The target is a helix-turn-helix domain-containing protein. Its binding site is a patch of strands and adjoining loops, approached here by a nanobody.

Target sequence: MIVKEPVLKNRIRKIPKSFSWIDHRLVRQRYIESCSHEQSALYLFLVCVADARGLSYYADKSIMKQLNMDMNTLRQARSGLIKNNLIAWQEPIYQVLSLEPRVIPRGSGQMMSLAEVLAGAAGGGR

Starting nanobody: QVQLQESGGGLVQAGGSLRLSCAASGSISDFYYVGWYRQAPGKQREFVAISIDGNTHYAGSVKGRFTISRDNAKNTVYLQMNSLEPEDTAVYYCNVLSESGNYWGQGTQVTVSA

Backbone model:
């Protein structure tokens, strides 16, 4: 029997009074595999600062300073998150989106997600 | 459900001023944000100014020249535009986000001549 044990038993975290949450499907449905490191950092930041509807507002300079990103990196990370349907952006407003069901292509004969079908991605491996 | 009507656009010489108004059919105190965006010919719509959570924010290109304000009693949002430049020429759109949706006005043309 394999049992997971805490590495530091006296450092088990507890849910604080104020916290943000992340949908387990980011990993379980492989959304994170489509994200660069910079996209993942931006997504985490936006989740942490969002209100109950997933809304926040930030100027580019503020995000660049807090995440140690240059402008080109921020633009690319933001564009990637939008393309992956993880956020919406109407400058300066960000929205963290609910996750849509997704199936990662694995070659010919794979199931395609609804988003891929609507985008017209015929035959669609990566 | 929310109707937005912009006014106050027109032709002005560089260095001049205009004040845009946006009248809303609902109470603007109930909106998550109210704002102004603009679109020049052949370009994407871009952020100009927004009023959210009791704060105001401006695009870098207009900061110090433009001022957004509200009159909640009149359900009206304003954009005071000073020191206008030819690069400010665009259709200006009022935008609000409410619980029921994201609403846009039809736009008002601002033209700044050299």
């Amino acid at each position: 029997m394999i049992v997971k044990e805490p590495v530091l038993k006296n450092r088990i975290r507890k849910i604080p009074k104020s916290f943000s949450w992340i949908d387990h499907r980011l990993v379980r449905q492989r959304y994170i595999e489509s994200c660069s490191h910079e996209q993942s950092a931006l997504y985490l930041f936006l989740v942490c600062v969002a209100d109950a509807r997933g809304l926040s507002y930030y100027a580019d300079k503020s995000i660049m300073k807090q995440l140690n990103m240059d402008m080109n990196t921020l633009r690319q990370a933001r564009s990637g998150l939008i393309k992956n349907n993880l956020i919406a952006w109407q400058e300066p407003i960000y929205q963290v989106l609910s996750l849509e069901p997704r199936v990662i292509p694995r070659g010919s004969g794979q199931m395609m997600s609804l988003a891929e079908v609507l985008a017209g991605a015929a035959g669609g491996g990566r | 459900q929310v109707q937005l009507q912009e006014s106050g656009g027109g032709l002005v010489q560089a260095g001049g001023s205009l004040r845009l108004s946006c009248a809303a059919s609902g109470s603007i105190s109930d909106f998550y944000y109210v704002g102004w965006y603009r679109q020049a010919p052949g370009k994407q719509r871009e952020f100009v100014a927004i009023s959210i959570d009791g704060n105001t924010h401006y695009a870098g290109s207009v900061k110090g020249r433009f001022t957004i304000s509200r009159d909640n009693a009149k359900n009206t949002v304003y954009l005071q535009m000073n020191s206008l430049e030819p690069e400010d020429t665009a259709v200006y759109y009022c935008n609000v986000l409410s619980e029921s949706g994201n609403y846009w006005g039809q736009g008002t043309q601002v033209t700044v001549s050299a």

The target's strands contribute Leu55, Ser56, Tyr57, Gln90 and Ile93 to the site, and its loops add Arg53, Tyr58, Ala59, Glu91 and Pro92. Numbering is sequential along each chain and follows no antibody scheme. All structures, and every gain, loss or preservation of binding, are computed rather than measured. Changes are always to the nanobody and are made on the template, the best design so far, initially the starting sequence.

## Trial 1: I52M and H57K

Ile52 and His57, in CDR2, both rest against target Tyr57. With I52M and H57K, predicted affinity roughly matches that of the template, which is retained. Both new side chains keep that contact, and binder Met52, Tyr32 and Leu97 reach target Leu55. Binder Asp53, however, approaches target Asp51, and their repulsion may offset the added packing.

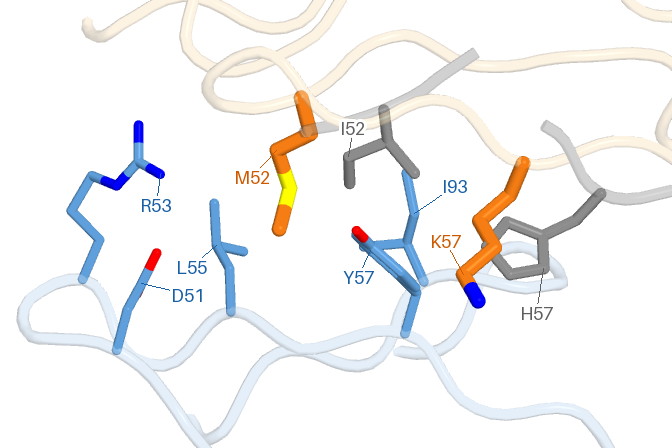
I52M and H57K near target Leu55 and Tyr57, with old side chains gray, new ones orange and target residues blue. Here and below, any dashes link polar atoms that lie close in one sampled model; the discussion ignores those that don't recur across predictions.

## Trial 2: D53G and N102L

Asp53 in CDR2 grazes target Tyr57, while Asn102 in CDR3 hydrogen-bonds to target Gln90. D53G with N102L is flagged for a large predicted affinity loss and is dropped. The variant cannot be placed reliably on the target. Leucine's inability to supply that hydrogen bond is one possible cause, and glycine's flexibility another.

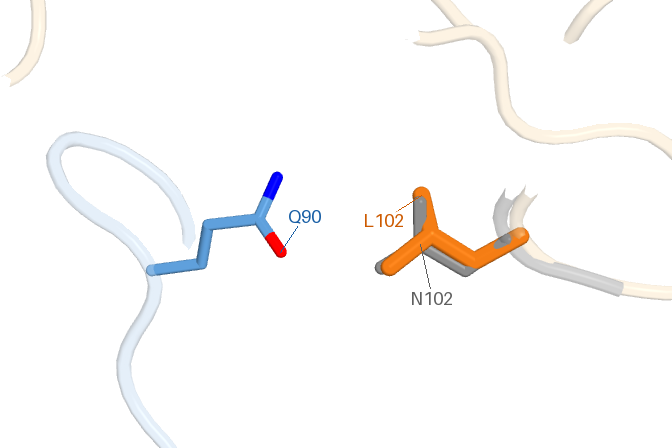
N102L beside target Gln90, overlaid on the template's pose.

## Trial 3: I50W and D53W

Tryptophan replaces both the peripheral Asp53 and Ile50, a CDR2 residue lying against target Pro92 and Ile93. The computed affinity conferred by this pair falls far below the template's. No credible complex emerges, perhaps because an indole is too bulky for the space isoleucine fills.

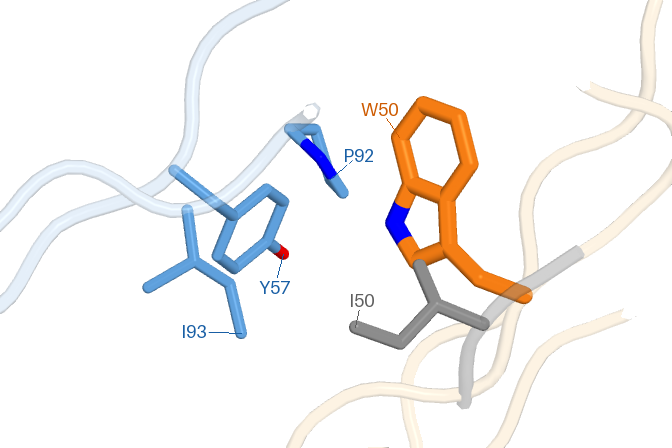
I50W with target Tyr57, Pro92 and Ile93.

## Trial 4: N95Q and N102Q

The CDR3 residues Asn95 and Asn102 both hydrogen-bond to target Gln90. If both become glutamine, binding is likely to be much poorer. The new contacts are uncertain, but since glutamine keeps the amide and adds a methylene, the result suggests that reach matters as well as polarity.

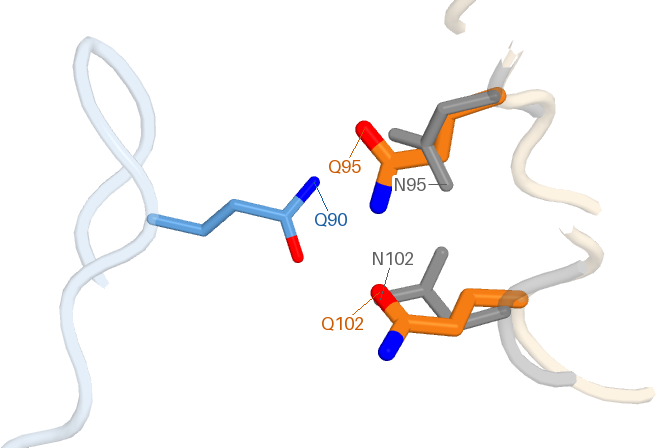
N95Q and N102Q around target Gln90, superimposed on the template's pose.

## Trial 5: Y33R and D53N

Tyr33 in CDR1 hydrogen-bonds to target Gln90 and touches Ile93, whereas Asp53 only brushes target Tyr57. The Y33R, D53N variant has sharply decreased predicted affinity and no dependable binding geometry. Losing the tyrosine ring seems the likelier cause, although removing the aspartate's charge may contribute.

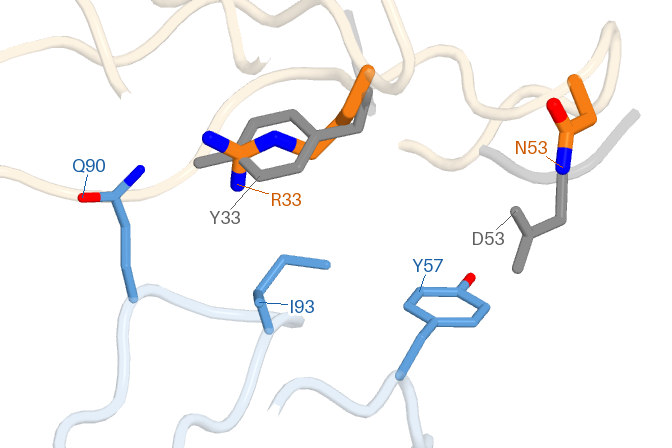
Y33R and D53N with target Tyr57, Gln90 and Ile93.

## Trial 6: I52F and N102K

I52F enlarges a side chain touching target Tyr57, and N102K replaces a hydrogen-bond partner of target Gln90. The prediction flags a severe loss of affinity. The interface is unresolved, but a long, charged lysine is plausibly a poor substitute for a short amide.

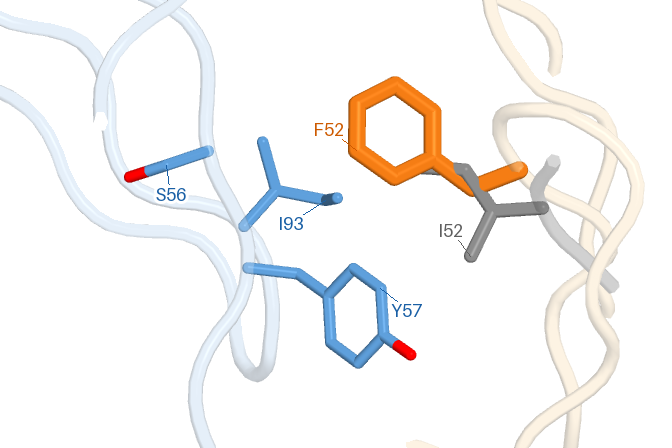
I52F near target Ser56, Tyr57 and Ile93.

## Trial 7: I52V and N95S

These changes shorten Ile52, beside target Tyr57, and Asn95, bonded to target Gln90. The expected affinity trails the template's by a wide margin, and the nanobody finds no convincing orientation. Serine may be unable to reproduce the asparagine's hydrogen bond.

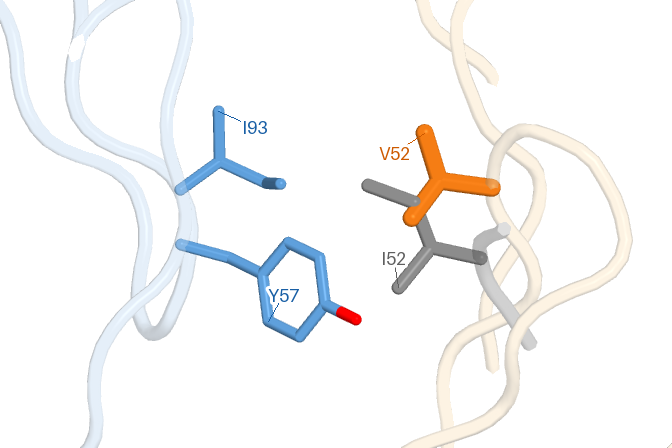
I52V beside target Tyr57 and Ile93.

## Trial 8: I50Y and E99D

Ile50 sits against target Pro92 and Ile93, and Glu99 in CDR3 skims target Arg53. If I50Y and E99D are made, binding is expected to be far weaker. No trustworthy structure results, though the parallel with I50W suggests that position 50 accommodates rings poorly.

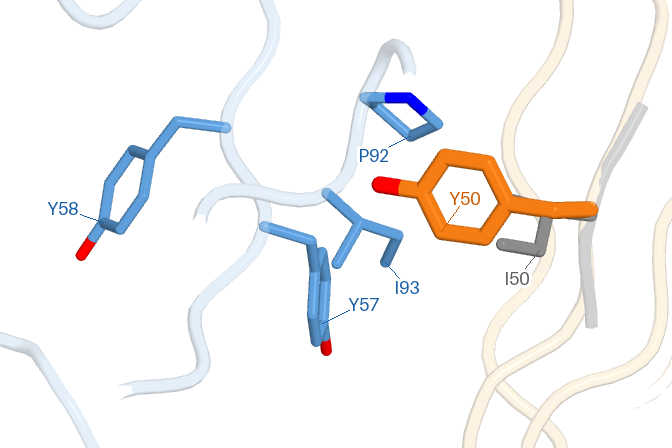
I50Y among target Tyr57, Pro92 and Ile93, overlaid on the template's pose.

## Trial 9: I52S and N55Q

In CDR2, Ile52 contacts target Tyr57, which Asn55 scarcely reaches. With I52S and N55Q, modelled affinity is about level with the template's, so the starting design stays. Ser52 makes no lasting contact, but Gln55 hydrogen-bonds to target Tyr57. Binder Tyr32 and Tyr33 gain packing against target Leu55 while losing their respective hydrogen bonds to Arg53 and Gln90, so gains and losses may cancel.

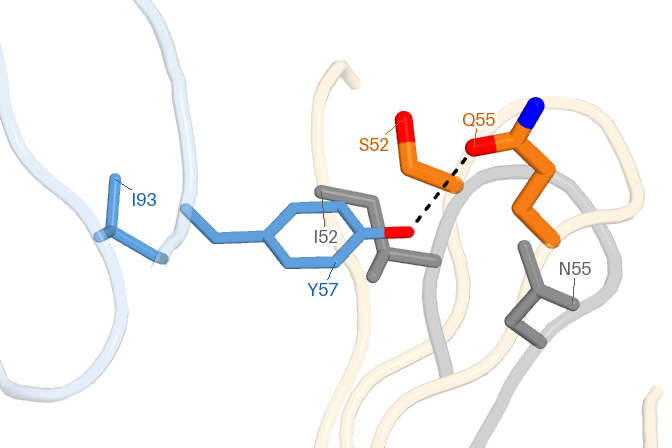
I52S and N55Q with target Tyr57 and Ile93.

## Trial 10: I52F and N102Q

Phenylalanine again replaces Ile52 next to target Tyr57, now with glutamine replacing Asn102, the partner of target Gln90. A large computed drop in affinity is flagged, with no reliable contacts to inspect. Disturbing Asn102 is a plausible cause, although the phenylalanine cannot be cleared.

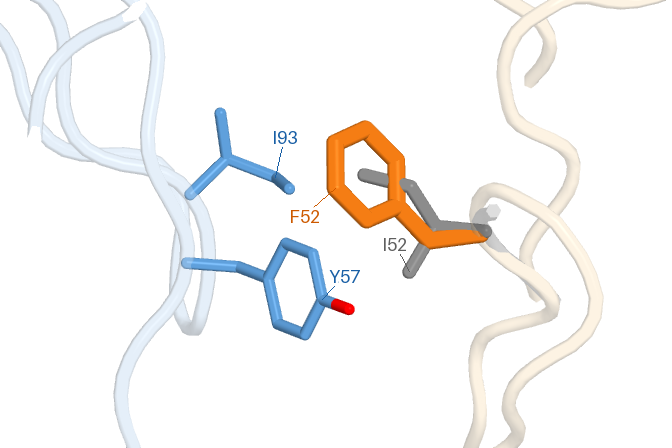
I52F near target Tyr57 and Ile93, superimposed on the template's pose.

## Trial 11: I50L and I52D

Ile50 covers target Pro92 and Ile93, and Ile52 offers target Tyr57 only a nonpolar surface. The predicted affinity conferred by I50L and I52D exceeds the template's, and both are carried forward.

Leu50 keeps the earlier contacts and extends to target Tyr57, while Asp52 both touches that tyrosine and hydrogen-bonds to it. Binder Tyr32, Tyr33 and Leu97 gain packing against target Leu55, Tyr57 and Ile93, respectively, although Tyr33 loses its bond to Gln90. Leucine branches further from the backbone and may fit this surface better, and a carboxylate is a good acceptor for a tyrosine hydroxyl. Neither change can be credited alone.

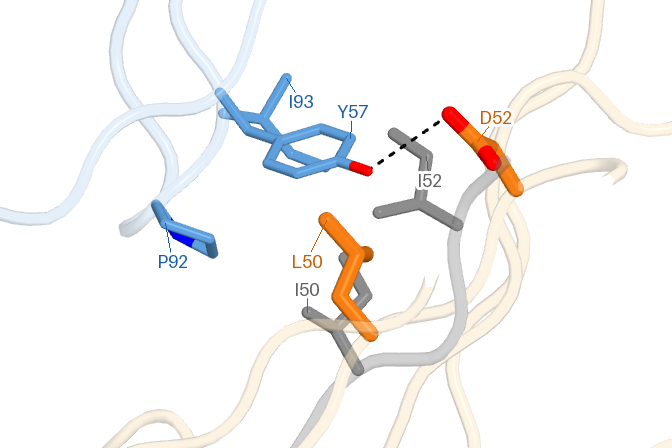
I50L and I52D with target Tyr57, Pro92 and Ile93.

## Trial 12: Y32H and Y33N

In the new template's CDR1, Tyr32 leans on target Arg53 and Leu55, and Tyr33 on target Leu55, Tyr57 and Ile93. If Y32H and Y33N are made, binding is likely to be far poorer. The complex is ill-defined, possibly because smaller polar side chains cannot cover this largely hydrophobic surface.

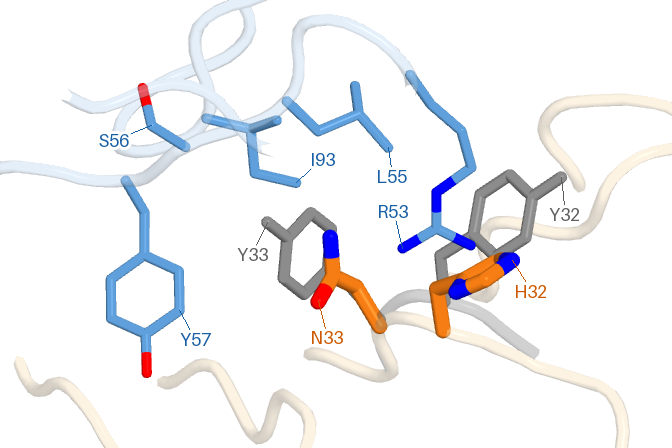
Y32H and Y33N near target Arg53, Leu55 and Tyr57, overlaid on the template's pose.

## Trial 13: L50F and N95S

Leu50 spans target Tyr57, Pro92 and Ile93, while Asn95 bonds to target Gln90. The L50F, N95S variant shows greatly decreased predicted affinity and no clear placement. Crowding by the ring, loss of the amide, or both could be responsible.

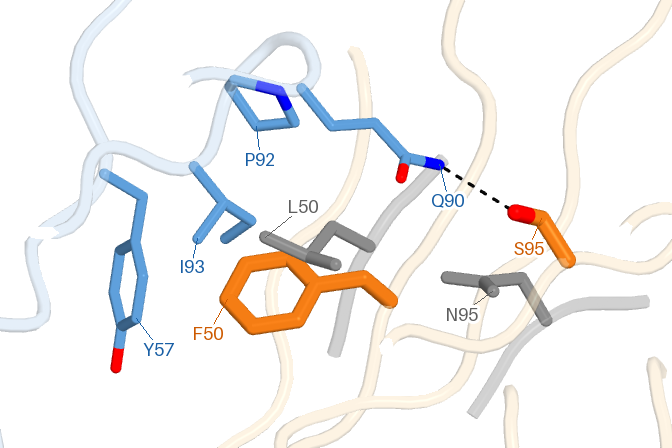
L50F and N95S with target Tyr57, Gln90, Pro92 and Ile93.

## Trial 14: Y32R and L50M

Y32R removes the ring beside target Arg53 and Leu55, and L50M replaces the branched chain on target Tyr57, Pro92 and Ile93. The calculation flags a steep affinity loss and leaves the geometry unsettled. The new arginine may repel target Arg53, and flexible methionine may fit less snugly than leucine.

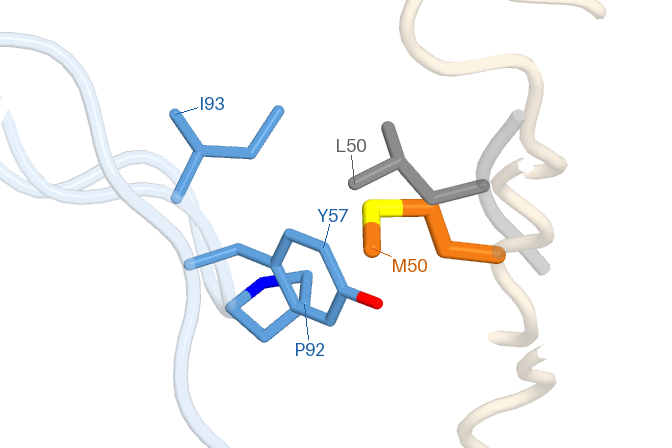
L50M against target Tyr57, Pro92 and Ile93.

## Trial 15: Y33Q and N95W

Tyr33 lies across target Leu55, Tyr57 and Ile93, and Asn95 engages target Gln90. The modelled affinity conferred by Y33Q and N95W is far below the template's. No firm arrangement is found, but the changes presumably sacrifice aromatic packing while forcing bulk into a polar contact.

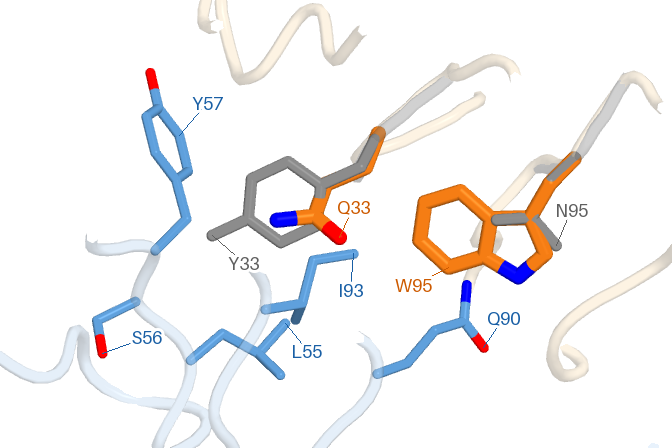
Y33Q and N95W near target Leu55, Tyr57 and Gln90, superimposed on the template's pose.

## Trial 16: N95T and L97A

In CDR3, Asn95 bonds to target Gln90, and Leu97 touches target Leu55 and Ile93. With N95T and L97A, binding is likely to be much weaker. The binding mode is uncertain, but threonine may miss the hydrogen bond and alanine may leave a gap.

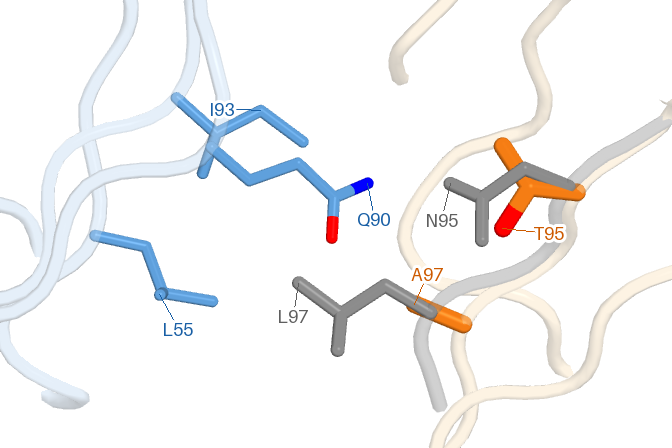
N95T and L97A with target Leu55, Gln90 and Ile93, overlaid on the template's pose.

## Trial 17: Y32N and L97F

Tyr32 contacts target Arg53 and Leu55, and Leu97 contacts target Leu55 and Ile93. The Y32N, L97F variant has decreased predicted affinity and is not kept. Both replacements retain those partners, Asn32 hydrogen-bonds to target Arg53, and binder Glu99 forms a salt bridge with the same arginine. These contacts do not explain the decline.

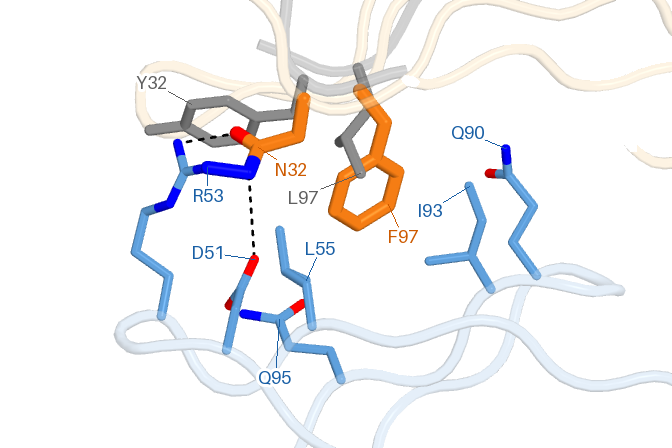
Y32N and L97F with target Arg53, Leu55 and Ile93.

## Trial 18: Y32F and T56I

Y32F strips the hydroxyl from the ring on target Arg53 and Leu55, while T56I alters a CDR2 residue with no stable target contact. The pair is flagged for a predicted loss of affinity, and the template stands. Phe32 keeps both neighbours and Ile56 just reaches target Tyr57, so the contacts offer no evident cause.

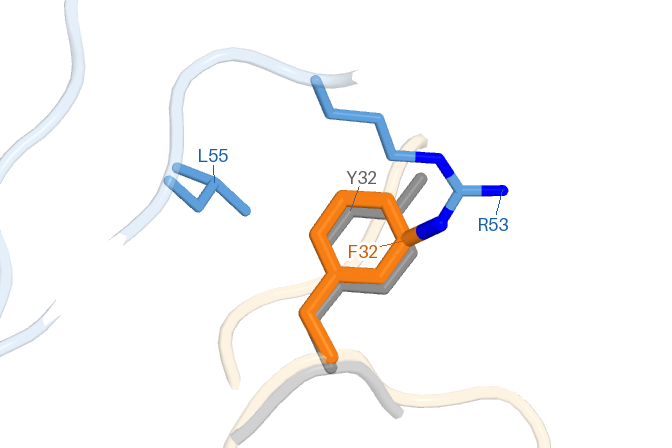
Y32F beside target Arg53 and Leu55.

## Trial 19: Y32W and H57F

Tyr32 rests on target Arg53 and Leu55, and the template's His57 meets target Tyr57, Ala59 and Pro92. The computed affinity conferred by Y32W and H57F exceeds the template's, and both changes are adopted. Each new ring keeps its predecessor's partners. Tryptophan may present a broader face to the arginine and leucine, and phenylalanine may suit its largely nonpolar surroundings better than histidine, but their contributions cannot be separated.

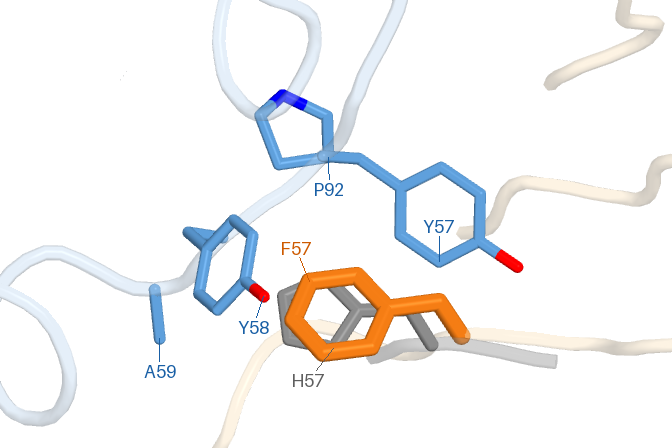
H57F among target Tyr57, Tyr58, Ala59 and Pro92.

## The resulting interface

The best design carries Y32W, I50L, I52D and H57F. It is predicted to bind far better than the starting nanobody, with moderate confidence in the modelled interface.

Final sequence: QVQLQESGGGLVQAGGSLRLSCAASGSISDFWYVGWYRQAPGKQREFVALSDDGNTFYAGSVKGRFTISRDNAKNTVYLQMNSLEPEDTAVYYCNVLSESGNYWGQGTQVTVSA

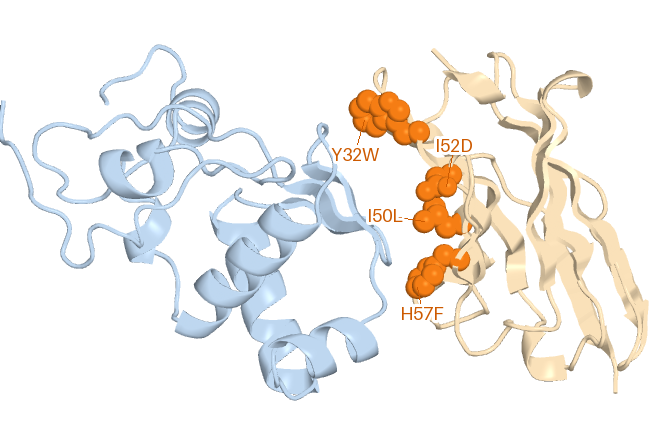
The whole final complex, with the target pale blue, the binder pale orange and side chains that differ from the start as orange spheres.

The predictions favor a binder that surrounds target Gln90 with well-placed polar groups. Asn95, Asn102 and framework Tyr37 hydrogen-bond to it, and framework Trp104 packs alongside. Tyr37 also bonds to the backbone of target Glu91, while binder Phe47 covers Glu91 and Pro92. Every variant replacing either asparagine fares far worse, although each carries a second change.

Across the rest of the site, the predictions favor nonpolar cover: Trp32 over target Arg53 and Leu55, Tyr33 over target Leu55, Tyr57 and Ile93, Leu97 on target Ile93, and Phe57 on target Tyr57, Ala59 and Pro92. A branched aliphatic Leu50 and a hydrogen-bond acceptor, Asp52, complete the setting of target Tyr57. As far as paired changes can show, the things to avoid are rings or methionine at binder position 50, non-aromatic residues at 32 and 33, and any departure from the short amides at 95 and 102.